User: Which surface does this minibinder cover on the rhodanese domain of human dual specificity protein phosphatase 16?

Target: GTEKVLLIDSRPFVEYNTSHILEAININCSKLMKRRLQQDKVLITELIQHSAKHKVDIDCSQKVVVYDQSSQDVASLSSDCFLTVLLGKLEKSFNSVHLLAGGFAEFSRCFPGLCE

Starting binder: MKIEIEKKSKNMWEITLKDSKNKPLYKAQVITTVLGTRGYILAVKRKNKGLEFFFAKTLEEAIELFKELYEEEQ

In silico complex, binder last:
Amino acid sequence: GTEKVLLIDSRPFVEYNTSHILEAININCSKLMKRRLQQDKVLITELIQHSAKHKVDIDCSQKVVVYDQSSQDVASLSSDCFLTVLLGKLEKSFNSVHLLAGGFAEFSRCFPGLCE
Amino acid sequence: MKIEIEKKSKNMWEITLKDSKNKPLYKAQVITTVLGTRGYILAVKRKNKGLEFFFAKTLEEAIELFKELYEEEQ
């Protein structure tokens, strides 16, 4: 079929559980999980499959889009924040990785009916 | 049939396909993406499939995909 996007919510689980974009899977990074990703103790593809309850087949040609609460661009991110680490790991596994500009705050304000 | 585009915010638009009587037939949302070069996400509630997201490199590509998805559902 058409080339679909894998949408990843990179916010803490509490925020995801409260509300998120429909069809987004949560990659919830605690300090422990961030460290394990940095040390390659967990594979990002396995984390995605686990978070999607194994309903997603992973392949490197998929387009991946990530969002946090409100980031407008990558240039303003600190080098050690969870989102920066996650984007780096995703770029190693997928050919096409992108950040949703404006995050959940802008999306949910504009399209509240597309959130659950 | 015509396509109307409404800017909702700095990074987000809503596009609507309408018939000659101005009745909305199909809607989608377009959102800017970043990382390297600019891109766009087309978000579409598909008949019997729920919300799906598609990537496009340009707004023109997003609009063309939007039309194709409508045609596919007919």
């Amino acid at each position: 079929g058409t080339e679909k996007v894998l949408l990843i919510d990179s916010r803490p689980f509490v925020e995801y559980n409260t509300s998120h974009i429909l069809e987004a899977i949560n990659i919830n990074c605690s300090k422990l999980m961030k460290r394990r990703l940095q040390q390659d103790k967990v594979l990002i593809t396995e984390l995605i499959q686990h978070s999607a309850k194994h309903k997603v087949d992973i392949d490197c040609s998929q387009k991946v889009v990530v969002y946090d609460q409100s980031s407008q661009d990558v240039a303003s991110l600190s080098s050690d924040c969870f989102l920066t680490v996650l984007l780096g790991k995703l770029e190693k596994s997928f050919n096409s990785v992108h950040l949703l500009a404006g995050g959940f705050a802008e999306f949910s304000r504009c399209f509240p009916g597309l959130c659950e | 049939m015509k396509i109307e585009i409404e800017k909702k915010s700095k990074n987000m638009w809503e596009i609507t396909l309408k018939d000659s009587k101005n009745k909305p037939l199909y809607k989608a949302q377009v959102i800017t993406t970043v990382l390297g070069t600019r891109g766009y996400i087309l978000a579409v509630k598909r008949k019997n499939k729920g919300l799906e997201f598609f990537f496009a490199k340009t707004l023109e590509e997003a609009i063309e995909l939007f039309k194709e998805l409508y045609e596919e559902e007919q």

Expert: It covers the target's strand residues Leu7, Val65 and His98 to Leu100, nearby loops, and a helical patch around Glu106 and Phe107. All structures and binding effects here are computed, with no experimental measurement behind them.

Each step edits the incumbent, the best binder so far. Edited residues belong to the binder, and their contact partners to the target.

User: What does p.Met12Leu/p.Val34Ser do?

Expert: Met12 rests against target Glu106, Phe107, Cys110 and Phe111, and Val34 against Leu99. The pair is predicted to impair binding. Leu12 keeps its partners, while Ser34 retains a backbone hydrogen bond to Leu99 but packs against Asp73 instead. Lost nonpolar contact may contribute.

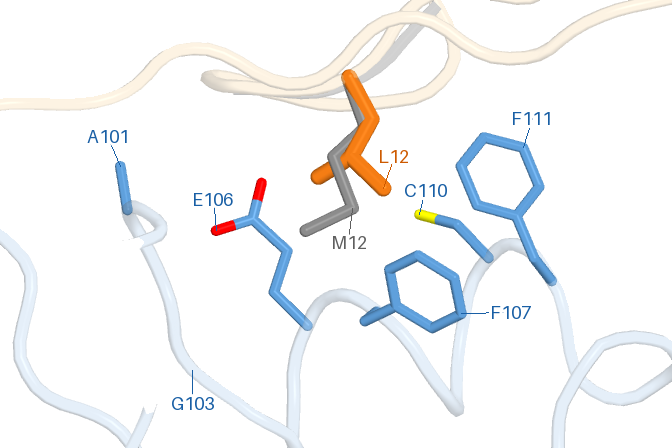
The p.Met12Leu site near target Phe107 and Phe111, with the old side chain gray, the new orange and target residues blue. Only one of the repeated predictions is pictured each time, with dashes for its possible hydrogen bonds; only those that persist from model to model count as bonds in the text.

User: And p.Leu51Val/p.Phe54Glu?

Expert: Leu51 touches target Leu22 and Leu114, and Phe54 touches Glu3 and Lys4. This step is predicted to impair binding greatly. Val51 keeps both partners, but Glu54 only grazes the target, and binder Phe53 loses its backbone bond to target Val5, suggesting loosened strand pairing.

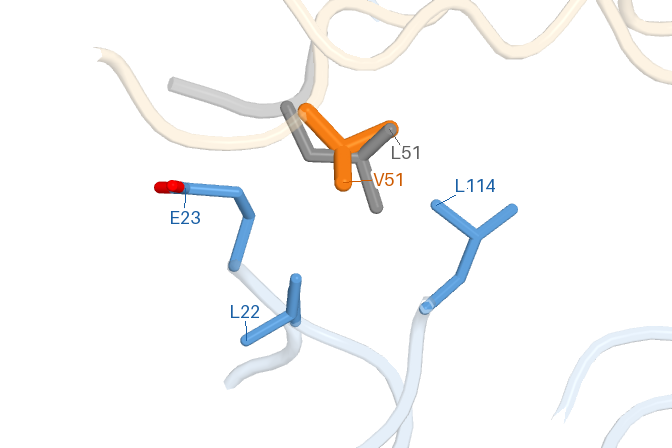
The p.Leu51Val edit beside target Leu22, Glu23 and Leu114.

User: What about p.Leu51Val/p.Phe53Ala?

Expert: Alongside Leu51's two contacts, Phe53 lies against target Val5, Leu7, Ile21 and Glu23. Predicted binding is severely impaired. Ala53 preserves only the backbone bond to Val5. Removing the ring probably leaves a hydrophobic gap, though Val51 could share the blame.

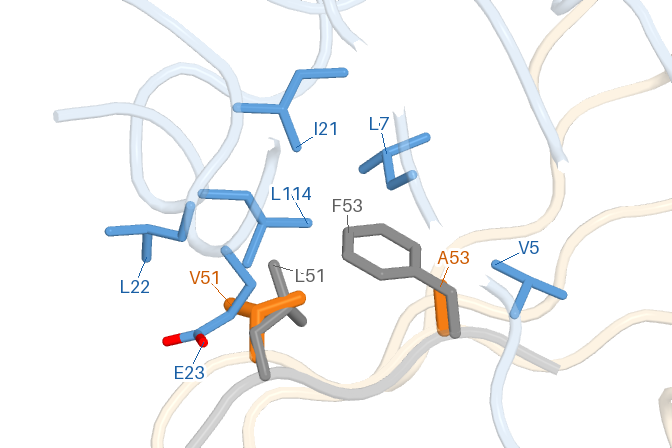
The p.Leu51Val/p.Phe53Ala edits among target Val5, Leu7, Ile21 and Leu22.

User: How does p.Ser9Glu/p.Ile41Trp fare?

Expert: Ser9 hydrogen-bonds to target Glu106, and Ile41 touches Val65. These edits are predicted to impair binding. Trp41 additionally reaches Leu7, Leu100 and Phe107, but the binder shifts and Glu9 lacks serine's bond. Charge repulsion from Glu106 or tryptophan's bulk could be responsible.

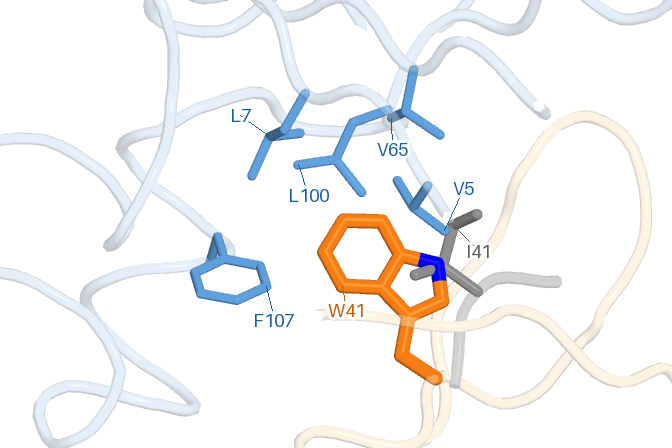
The p.Ile41Trp edit with target Leu7, Val65, Leu100 and Phe107.

User: What happens with p.Leu35Met/p.Ile41Gln/p.Leu51Phe?

Expert: Leu35 meets target Val74, Val97 and His98; Ile41 meets Val65; Leu51 meets Leu22 and Leu114. A large impairment of binding is predicted. Met35 contacts Ser96 and His98, Gln41 puts a polar group by Val65, and Phe51 trades Leu22 for Glu23 and Phe107. Any of these might spoil the nonpolar fit.

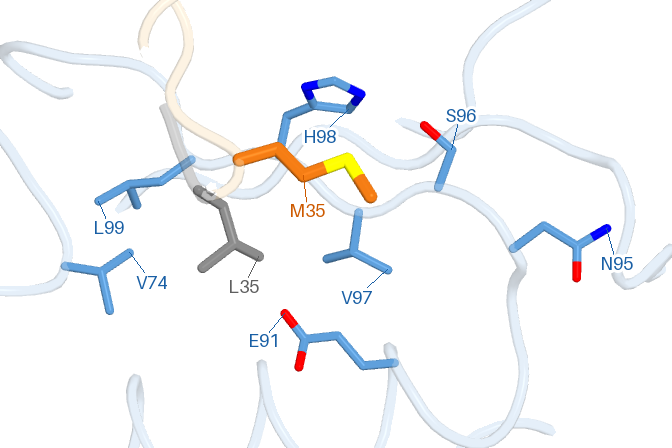
The p.Leu35Met edit near target Val74, Ser96, Val97 and His98.

User: And p.Val34Trp/p.Leu51Lys?

Expert: Val34 sits against target Leu99, and Leu51 against Leu22 and Leu114. The combination is predicted to impair binding sharply. Trp34 keeps the backbone bond but moves its packing to Asp73. Lys51 brings a charge beside both leucines, which probably suits them poorly.

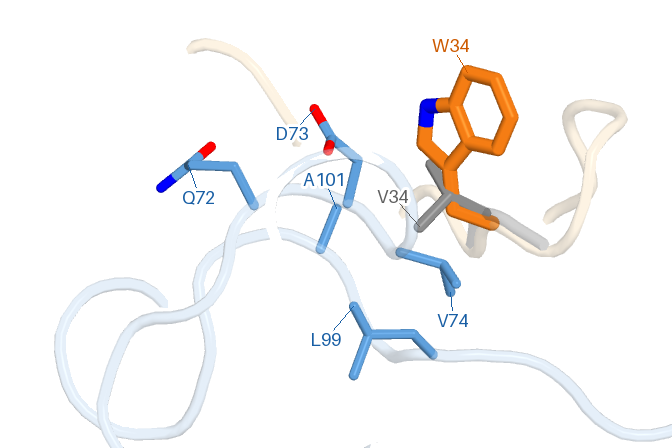
The p.Val34Trp edit beside target Asp73 and Leu99.

User: What about p.Thr32Lys/p.Glu68Met?

Expert: Thr32 shares a backbone hydrogen bond with target Ala101, while Glu68, on the binder's helix, has no lasting partner. This step is predicted to improve binding and becomes the incumbent. Lys32 keeps the bond and Met68 makes no steady contact, so the contacts leave the gain unexplained.

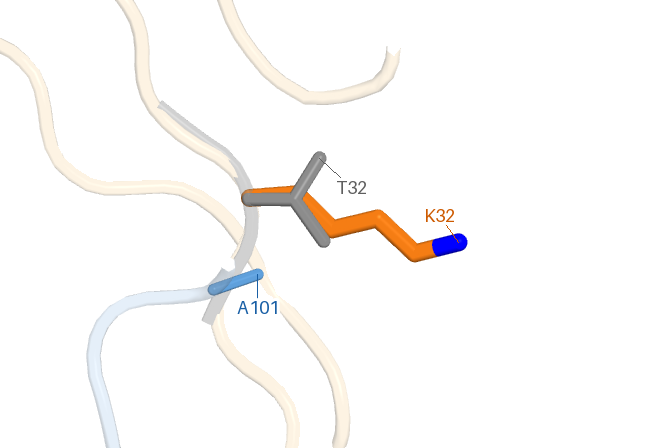
The p.Thr32Lys edit next to target Ala101.

User: What does p.Gln29Ile/p.Leu51Tyr do?

Expert: Gln29 touches target Phe111 and Leu114, while Leu51 spans Leu22 and Leu114. Binding is predicted to be greatly impaired. Ile29 keeps its partners, but Tyr51 loses Leu22, and binder Phe53 stops packing against target Val5. A ring may fit position 51 badly.

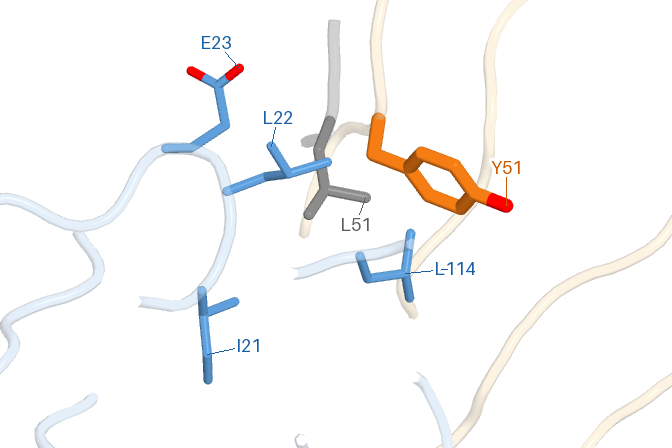
The p.Leu51Tyr edit with target Leu22 and Leu114.

User: How about p.Thr33Val/p.Phe54Tyr?

Expert: In the incumbent, Thr33 contacts target His98 and Phe54 contacts Lys4. The edits are predicted to improve binding, and both carry forward. Val33 adds Val65, Leu99 and Leu100, while Tyr54 adds Thr2. Replacing threonine's hydroxyl with a methyl plausibly suits that nonpolar patch, though either edit could matter.

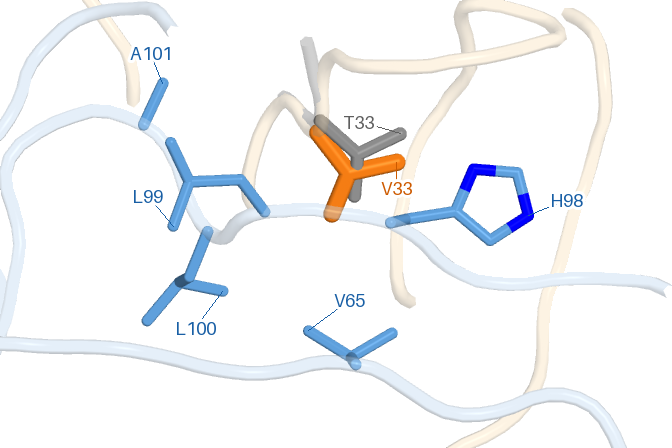
The p.Thr33Val edit among target Val65, His98, Leu99 and Leu100.

User: And p.Gln29Tyr/p.Arg38Tyr?

Expert: Gln29 lies against target Phe111 and Leu114; the binder's loop residue Arg38 has no stable contact. Predicted binding is about the same, so the incumbent stays. Tyr29 keeps both partners, and Tyr38 hydrogen-bonds to Gly1, Lys63 and His98. Those bonds may merely replace bonds to water.

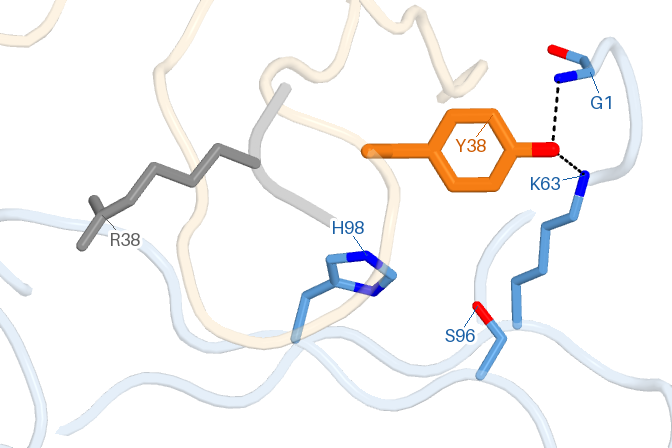
The p.Arg38Tyr edit near target Gly1, Lys63 and His98, with the old binder overlaid on the new pose.

User: What happens with p.Leu35Gly/p.Phe55Leu/p.Leu65Ile?

Expert: Leu35 touches target Val74, Leu87, Val97 and His98; Phe55 touches Lys63 and His98; binder Leu65 touches Thr2. Together the edits are predicted to improve binding, giving a new incumbent. Gly35 and Ile65 largely lose contact, while Leu55 adds target Val5 and Val65. Leucine may nestle better there, or glycine may relax the loop.

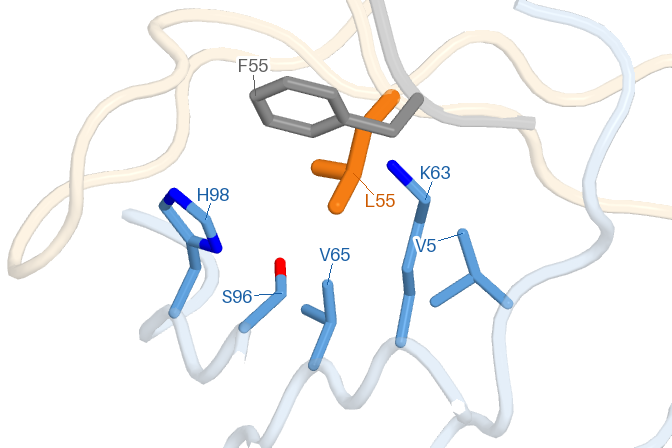
The p.Phe55Leu edit among target Val5, Lys63, Val65 and His98.

User: What about p.Asn11His/p.Gln29Phe?

Expert: Asn11 hydrogen-bonds to target Gln72 and Glu106, and Gln29 meets Phe111 and Leu114. Little change in binding is predicted, and neither edit is kept. Phe29 has the same partners. His11 bonds to Glu106 but not Gln72, suggesting the latter bond is dispensable.

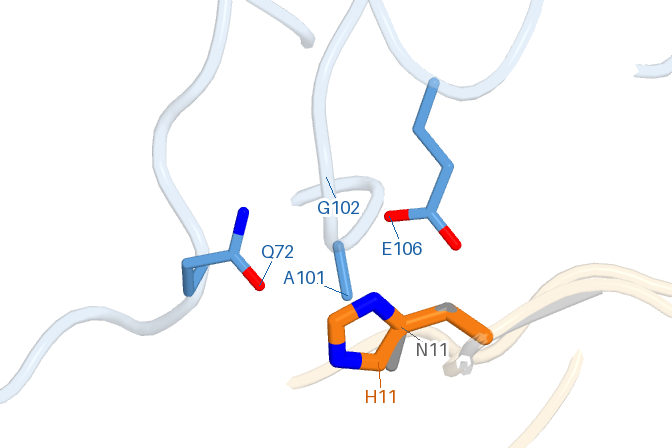
The p.Asn11His edit near target Gln72, Ala101 and Glu106.

User: How does p.Val33Tyr/p.Val34Ile fare?

Expert: Val33 contacts target His98 and Leu99, and Val34 contacts Asp73 and Leu99. Modelled binding barely moves, leaving the incumbent in place. Tyr33 loses Leu99, while Ile34 retains it and adds Val74, so the changes may offset each other.

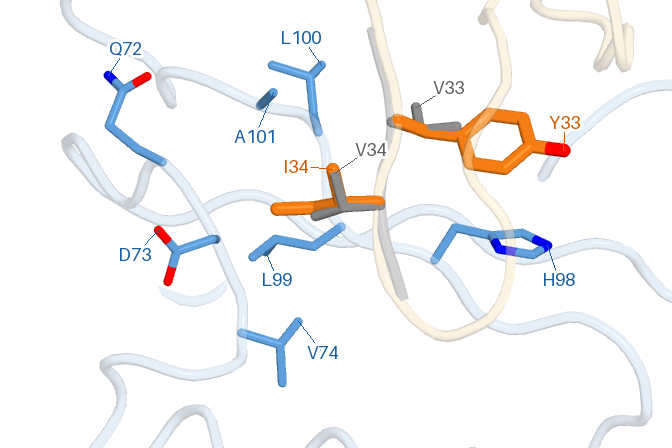
The p.Val33Tyr/p.Val34Ile edits beside target Asp73, Val74, His98 and Leu99.

User: And p.Gln29Tyr/p.Arg38Tyr/p.Ile41Leu?

Expert: Gln29 touches target Phe111 and Leu114, Arg38 now meets His98, and Ile41 meets Val65. Binding is predicted to stay level, so the incumbent remains. Those partners persist, and Tyr38 adds a hydrogen bond to Lys63, apparently without net benefit in this combination.

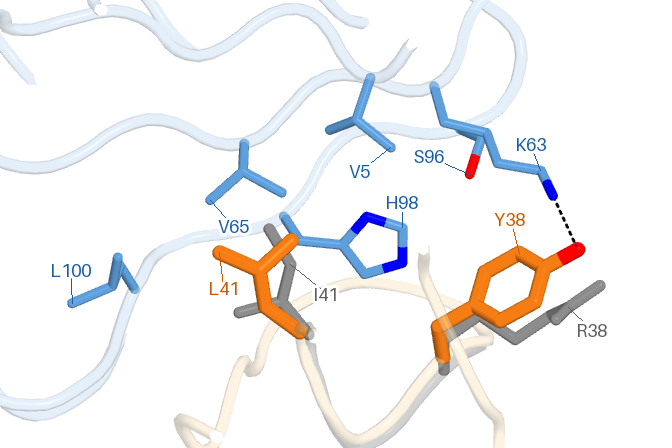
The p.Arg38Tyr/p.Ile41Leu edits with target Lys63, Val65 and His98.

User: What does p.Gln29Tyr/p.Thr37Lys do?

Expert: Gln29 rests against target Phe111 and Leu114, and Thr37's backbone bonds to His98. Predicted binding is essentially unchanged, and the edits are dropped. Both replacements preserve those contacts; a backbone bond presumably depends little on the side chain.

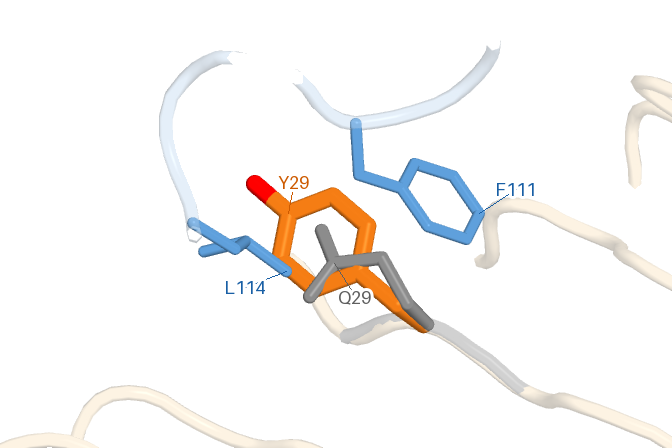
The p.Gln29Tyr edit against target Phe111 and Leu114.

User: Which design is best overall, and what does this target want?

Expert: The incumbent carrying p.Thr32Lys/p.Thr33Val/p.Leu35Gly/p.Phe54Tyr/p.Phe55Leu/p.Leu65Ile/p.Glu68Met is predicted to improve binding greatly over the start, with a confidently modelled interface.

Final binder: MKIEIEKKSKNMWEITLKDSKNKPLYKAQVIKVVGGTRGYILAVKRKNKGLEFYLAKTLEEAIEIFKMLYEEEQ

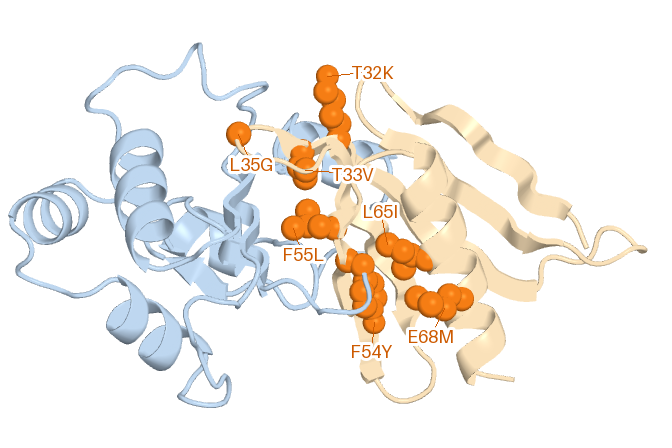
The final complex, with the target pale blue, the binder pale orange and side chains that differ from the start as orange spheres.

The predictions favor backbone pairing of binder positions 32, 34 and 53 with target Ala101, Leu99 and Val5, surrounded by well-fitted nonpolar side chains. Binder Phe53 covers target Val5, Leu7 and Ile21, and binder Leu51 bridges target Leu22 and Leu114. At the target's helical patch, binder Met12 and Ile31 cover Phe107 and Phe111, while binder Ser9 and Asn11 hydrogen-bond to Glu106.

Within the binder, they also favor valine at 33 with tyrosine at 54, leucine at 55 with glycine at 35 and isoleucine at 65, and lysine at 32 with methionine at 68. Modest branched hydrophobic residues suit 34 and 41, while 29, 37 and 38 tolerate some variety.

They argue against removing the ring at 53, placing glutamate at 9 or 54, or putting polar or very bulky residues at 34 or 41. Every step replacing Leu51 brings a large predicted loss. Because edits always come in groups, each single-position preference remains an inference.